# A helical minibinder against a CYTH domain

The target was a CYTH domain-containing protein from Bilateria, and the sequence used may represent just one domain of it. The site comprised several strands, a neighbouring helix and the loops around them.

Target sequence: MLRNVEIKAKVRNLDDIVSRAKKLSKSEGTWIKQDDVFFRVPQGRLKLRTFEDRTAELIFYDRPEGDGPKLSEYEKYTFPDGSKITSILTHALGVKGYVKKDRQLFMVGQTRVHIDHVEDLGNFMELEVST

Starting minibinder, 78 residues: MSDKKMNKNLKELIKALVKVFEAIQEKGPSKEFDKEYKKLRKEALALDAEPTKDQEIIADRNDVRFMLAFIKFDLADQ

Computed backbone of the complex, before any changes:
Amino acid sequence: MLRNVEIKAKVRNLDDIVSRAKKLSKSEGTWIKQDDVFFRVPQGRLKLRTFEDRTAELIFYDRPEGDGPKLSEYEKYTFPDGSKITSILTHALGVKGYVKKDRQLFMVGQTRVHIDHVEDLGNFMELEVST
Amino acid sequence: MSDKKMNKNLKELIKALVKVFEAIQEKGPSKEFDKEYKKLRKEALALDAEPTKDQEIIADRNDVRFMLAFIKFDLADQ
Repeated sequence: MLRNVEIKAKVRNLDDIVSRAKKLSKSEGTWIKQDDVFFRVPQGRLKLRTFEDRTAELIFYDRPEGDGPKLSEYEKYTFPDGSKITSILTHALGVKGYVKKDRQLFMVGQTRVHIDHVEDLGNFMELEVST
Repeated sequence: MSDKKMNKNLKELIKALVKVFEAIQEKGPSKEFDKEYKKLRKEALALDAEPTKDQEIIADRNDVRFMLAFIKFDLADQ
């Protein structure tokens, strides 16, 4: 089981926040497109995350309670191509919803700074620290 | 200070920093937000000085430092 410490915050001015991240990281960041499909499951959350190169990650996690930073424990399995597993899980479980995002990743010290434009939902900053 | 108490204090601090960050984005910077920032920064420095080997605490400290730097951009531009 993987462990991350996460913070999520709303972003109103995406360009401004990206500019700050560039200054702090001394980099242009890395673009990552993520297409998430969430499946209907009796407990927790199950999603298949697909990337531009067709690789995919099947991710299961429980929802931590409370406000503030969250320690997330999750299980992940990686597929070189997600199309078959997407079809199987869609048929077996049904789709709860979709989340498509354009993520810009910056490394600031040990912190992974994700600045996300989430289609139909808005802009967010997420912080993760590798442990 | 115990690791359990430090963990609680850091999570409360991070929550407060996120609230200030979001509020400045909605309402703009102000002297009230500058006071709150300075208060939270002082608390952060005190927690950062405590010895620890707990990886979650070290991670939360890094997030606090990041949030302080990010909020400072809003306040330094006044």

Every structure here was modelled, and every verdict on binding is a prediction drawn from those models, not a measurement. Each round edited the best design so far, the incumbent, and its edits were carried forward only if the variant outranked it.

## Binder helices 1 and 3

Round 1 combined F21L in binder helix 1 with A69G in helix 3. The starting design had no reliable placement on the target, so neither original residue had contacts to assign. The pair was predicted to impair binding. The variant could not be placed either, leaving no structural explanation.

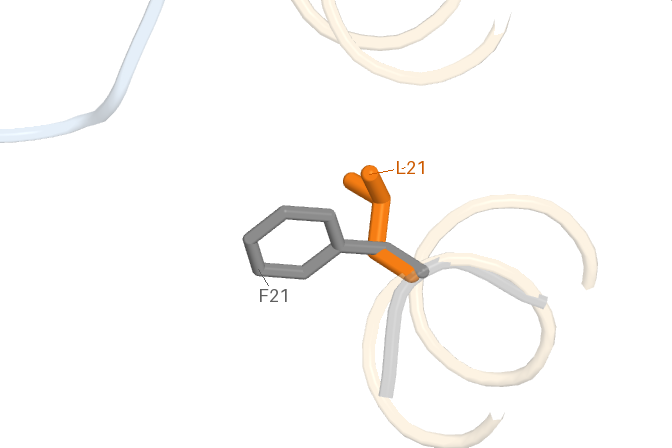
F21L, with the old binder laid onto the new pose, the old side chain gray and the new one orange; target residues, blue in the close-ups, are too distant to be drawn here. Here and below, any dashes link polar atoms that lie close in one sampled model; the description keeps to bonds found in a majority of the models.

Round 2 made M67R in binder helix 3, where the methionine's partners were likewise unknown. Computed binding went down, and the pose remained uncertain. A charge may have been unwelcome where a nonpolar side chain had been, but there were no contacts to confirm that.

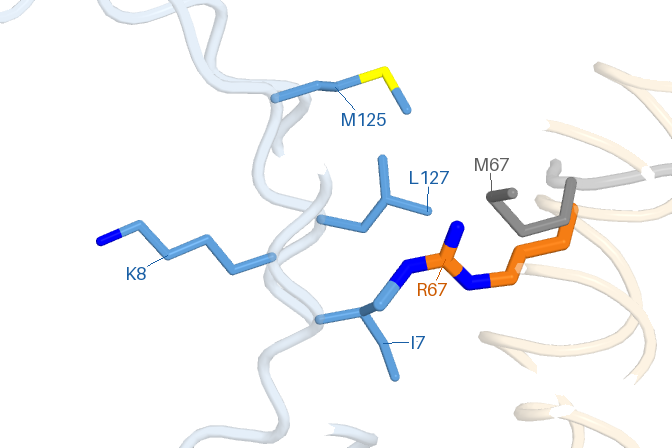
M67R, with target residues I7, K8, M125 and L127.

Round 3 tried Q25M, replacing a helix 1 amide that had no assignable partners. This variant was a poorer predicted binder than the start. Methionine lacks glutamine's hydrogen-bonding groups, though without a trustworthy pose that explanation was only a guess.

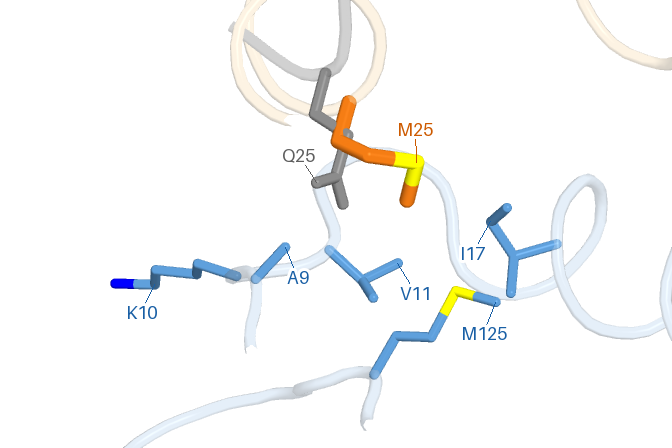
Q25M, with the old binder laid onto the new pose, beside target A9, K10, V11, I17 and M125.

Round 4 introduced F73E in helix 3, again with no dependable picture of what the old residue touched. The edit was predicted to improve binding, and the variant became the incumbent. The binder now had a defined pose, with its E73 lying against target K23 and forming a salt bridge to it. An acid probably suited this basic stretch of target helix better than an aromatic ring had.

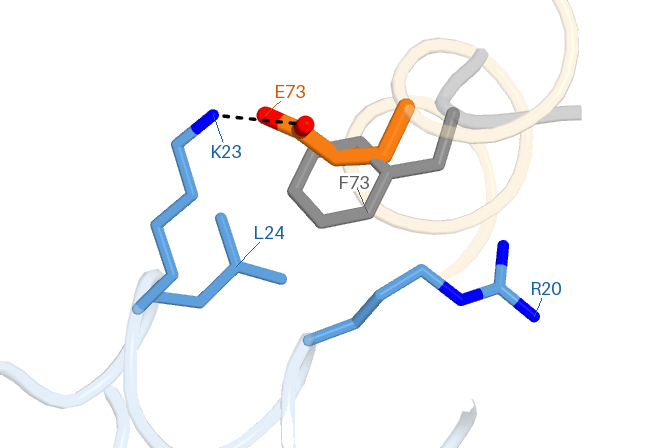
F73E, with target R20, K23 and L24.

## The polar rim

Round 5 made E22P in helix 1. Binder E22 had rested against target K10 and hydrogen-bonded to its backbone. Computed binding fell sharply, and the model no longer settled on a placement. Proline cannot reproduce that side-chain bond and tends to disrupt helices, so either effect could have contributed.

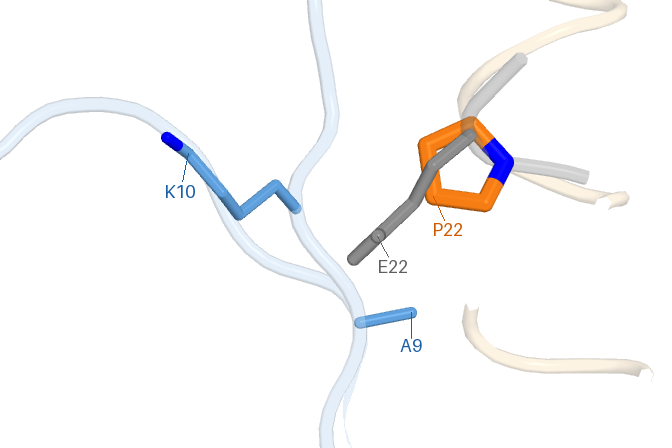
E22P, with the variant laid onto the earlier design's pose, beside target A9 and K10.

Round 6 tested D74N in helix 3. Binder D74 had formed a salt bridge with target R20 while sitting near the like charge of target D16. The result was a much poorer predicted binder, with no reliable pose. Because asparagine keeps roughly the shape and removes the charge, the attraction to R20 probably outweighed any repulsion from D16.

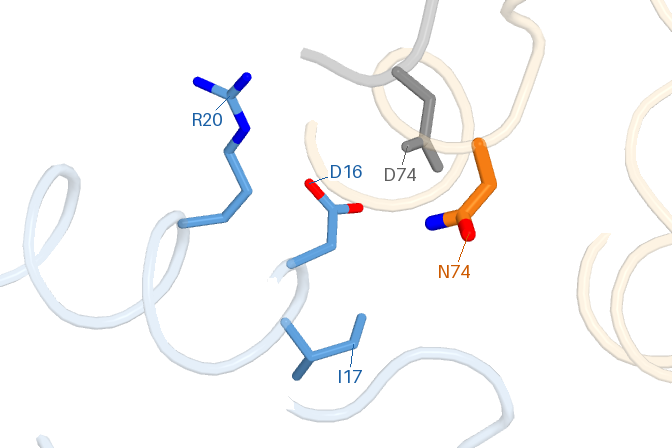
D74N, with target D16, I17 and R20.

## Between the target's helix and strands

Round 7 paired F21L with A69I. Binder F21 had nestled against target A9, I17 and M125, whereas A69 only grazed target L24. Together the edits were predicted to impair binding severely, and no new contacts could be trusted. Leucine may have underfilled the ring's space, or isoleucine may have crowded the target helix. As in round 1, F21L came with a second edit, so its own cost was unknown.

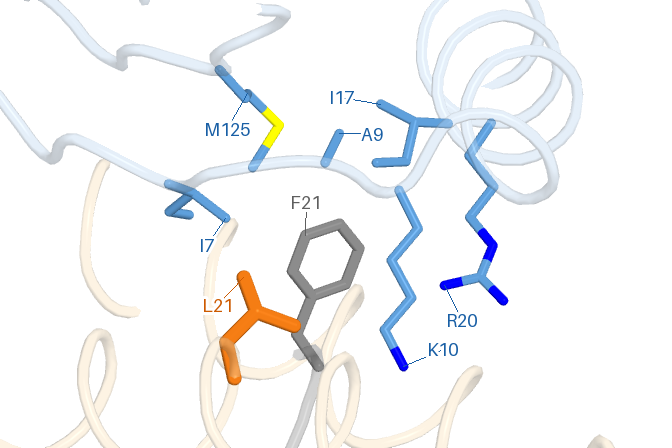
F21L, with target residues including A9, I17 and M125.

Round 8 made E56R and F70N, both in helix 3. Binder E56 had just brushed target V5. F70 had lain among target I17, R20, A21, L24 and M125, with a backbone hydrogen bond to R20. Computed binding dropped steeply, and the placement became uncertain. Putting a small polar amide into that largely hydrophobic pocket seemed the likelier cause, although the charge reversal was not tested separately.

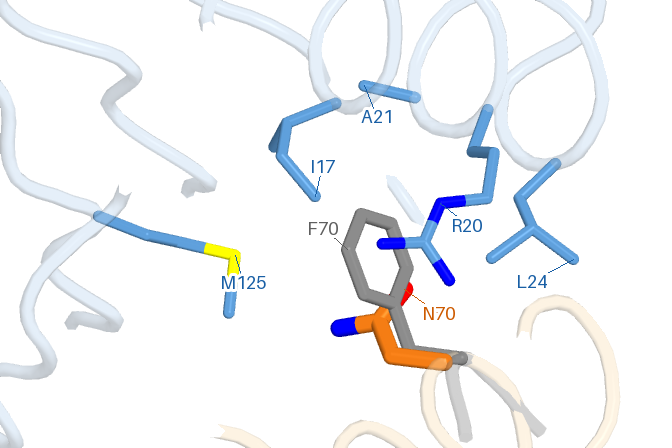
F70N, with the variant laid onto the earlier design's pose, among target I17, R20, A21, L24 and M125.

## The face of the strands

Round 9 enlarged a helix 1 side chain with V18F, where the valine had sat against target A9. The variant was a poorer predicted binder and lacked a dependable pose. The ring may have been too bulky for the gap between binder helix and target strand.

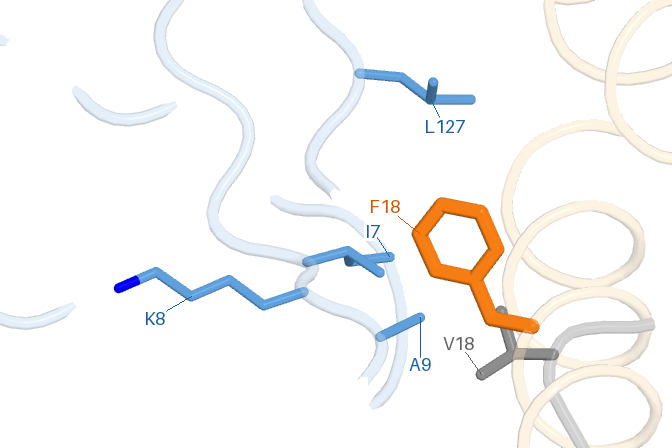
V18F, with target I7, K8, A9 and L127.

Round 10 combined A59F and D63L in helix 3. Binder A59 had contacted target V5 and V129, and D63 had contacted target I7 and L127. Computed binding declined, with no clear placement. Both edits added hydrophobic surface opposite hydrophobic residues, so size or shape was the plausible problem, though neither edit could be singled out.

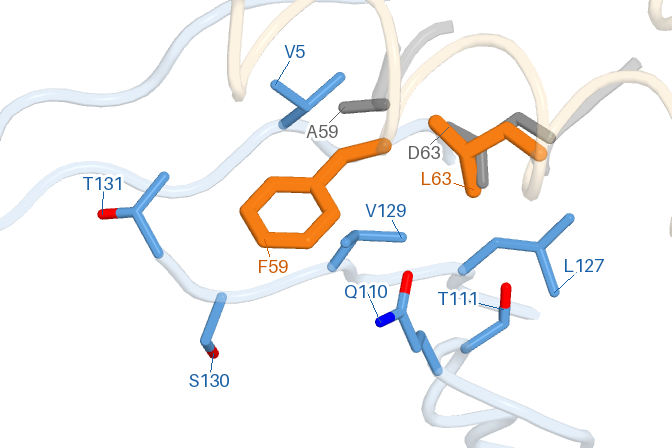
D63L and A59F, with target residues including V5, T111, L127 and V129.

Round 11 tried I14M in helix 1, where the isoleucine had touched target I7 and P69. Predicted binding was essentially unchanged, and the incumbent stayed. Methionine kept I7 and exchanged P69 for target E6, while binder D63 lost its contact with I7 and gained a hydrogen bond to target T111. These trades apparently cancelled out.

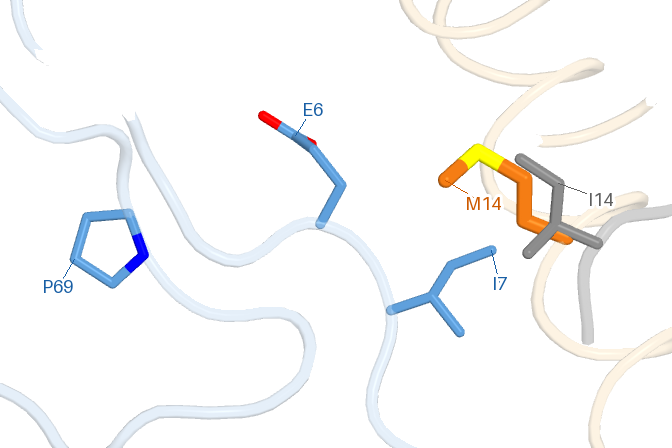
I14M, with target E6, I7 and P69.

Round 12 made D60P in helix 3, replacing an aspartate that had only skimmed target V5 and P69. Computed binding held about level, so the edit was not kept. Proline lay against V5, binder D63 gained a hydrogen bond to target T111, and binder E73 gained a salt bridge to target R20. The added contacts did not explain the flat result, though strain in the helix may have offset them.

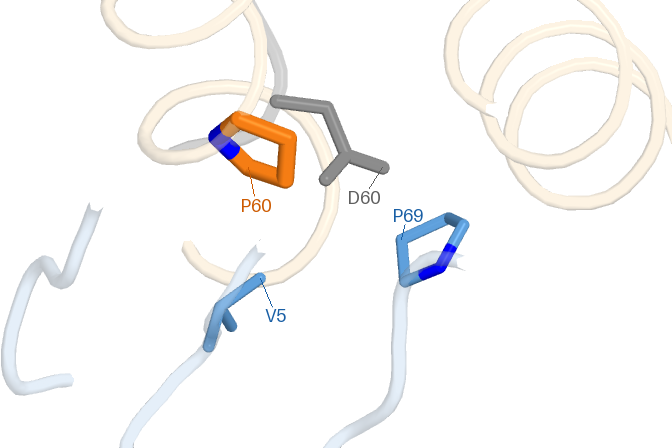
D60P, with target V5 and P69.

## The target helix and its adjoining loop

Round 13 brought together V18L and F70Y. Binder V18 had met target A9, and F70 had occupied the pocket between the target helix and M125. These edits were predicted to impair binding greatly, and the pose lost its definition. Both enlarged a side chain, and tyrosine also added a hydroxyl, so crowding at either position or a buried polar group could have been responsible.

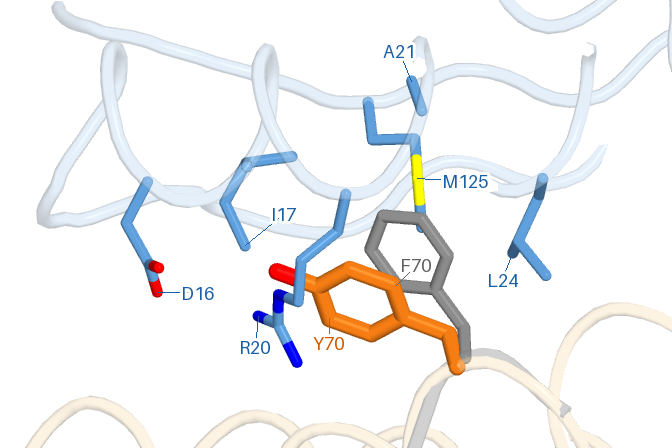
F70Y, with the variant laid onto the earlier design's pose, among target D16, I17, R20, A21, L24 and M125.

Round 14 made E22D and Q25M in helix 1. Binder E22 had hydrogen-bonded to the backbone of target K10. Q25 had bonded to the backbones of K10 and R12 while leaning on target V11 and R12. Computed binding went down a long way, leaving no credible pose. Aspartate may have been too short to reach, and methionine could not supply the amide's bonds. That reading fitted round 3, where Q25M alone was unfavourable in the starting design, but each edit's share here was unresolved.

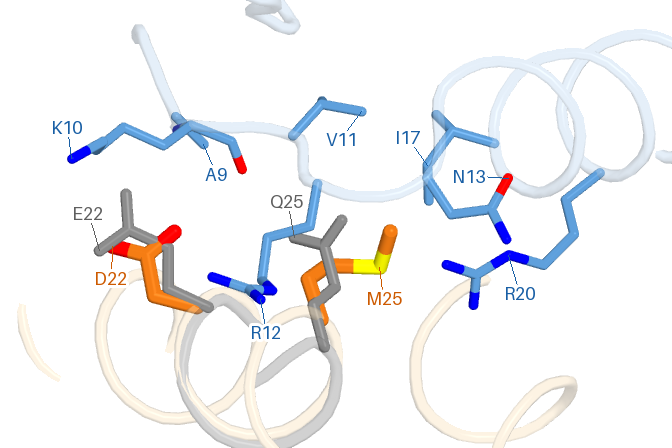
Q25M and E22D, with the variant laid onto the earlier design's pose, near target residues including K10, V11 and R12.

## Binder helix 3 across the strands

Round 15 tested D63I, at the aspartate that had lain against target I7 and L127. The variant was a far better predicted binder and became the incumbent. Isoleucine contacted target V5, I7 and V129, while binder V18 reached I7 and binder A69 settled against target L24. Removing a charge from this nonpolar patch probably spared the cost of stripping away its water. Leucine had removed the same charge in round 10, so that loss may have reflected A59F or leucine's different shape.

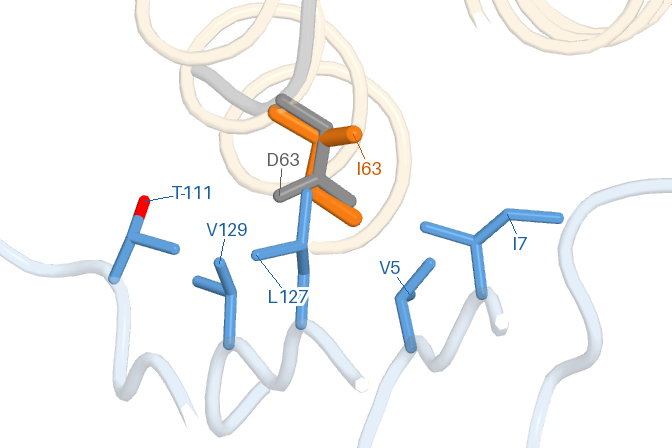
D63I, with target V5, I7, T111, L127 and V129.

Round 16 combined D60H and F66T. Binder D60 had made only glancing contact with target V5, whereas F66 had spread across target V108, T111, V113, M125 and L127. Computed binding went up, and both edits were kept. H60 rested on target V5 and P69. T66 retained V108, T111 and L127 and added a hydrogen bond to T111. Elsewhere on the binder, N62 gained a backbone hydrogen bond to T111, I63 reached L127, and F70 reached V113. The smaller threonine may have let the helix seat more closely, but histidine's packing could also have accounted for the gain.

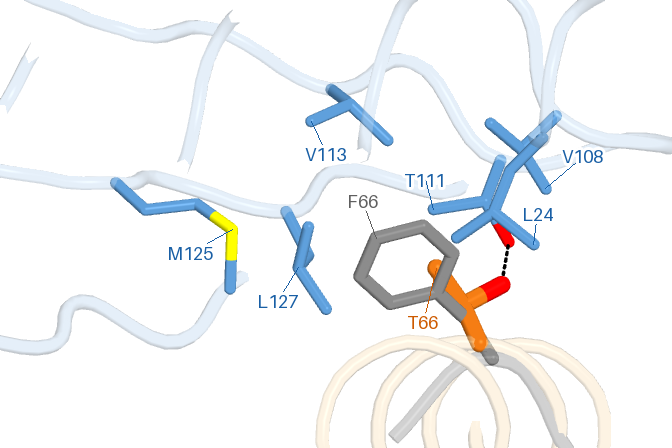
F66T, with target L24, V108, T111, V113, M125 and L127.

## The whole interface

The best design came from round 16 and carried D60H, D63I, F66T and F73E. It was a far better predicted binder than the start, with a confidently modelled interface.

Final sequence: MSDKKMNKNLKELIKALVKVFEAIQEKGPSKEFDKEYKKLRKEALALDAEPTKDQEIIAHRNIVRTMLAFIKEDLADQ

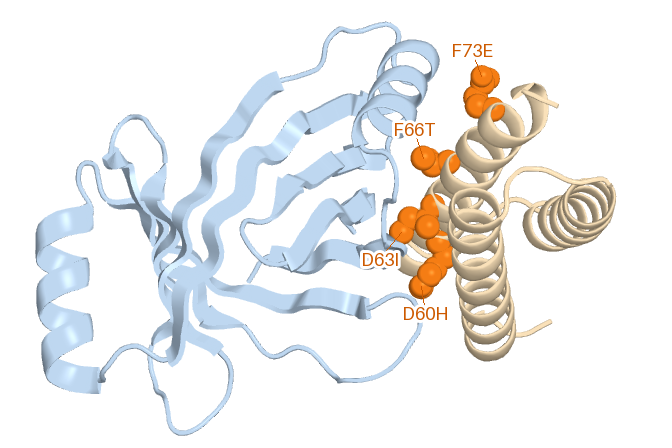
The final complex, with the target pale blue, the binder pale orange and the side chains that differ from the start as orange spheres.

The predictions favoured a closely fitted hydrophobic centre. Binder F21 and F70 supplied rings between the target's helix and strands, M67 lay on target M125 and L127, and V18 and A59 offered compact side chains to the strands. The clearest single-edit gain came from a branched, nonpolar residue at binder position 63. H60 and T66 were favoured as a pair, and position 14 tolerated methionine as well as isoleucine.

Around that centre, the models favoured acids at binder positions 73 and 74, facing target K23 and R20, and long polar side chains at 22 and 25 that could reach the target backbone at K10 and R12. They argued against neutralising D74 and against arginine at 67, proline at 22, methionine at 25 or an aromatic ring at 18. Replacing F21 or F70 and enlarging A59 also looked risky, although that evidence came only from paired edits.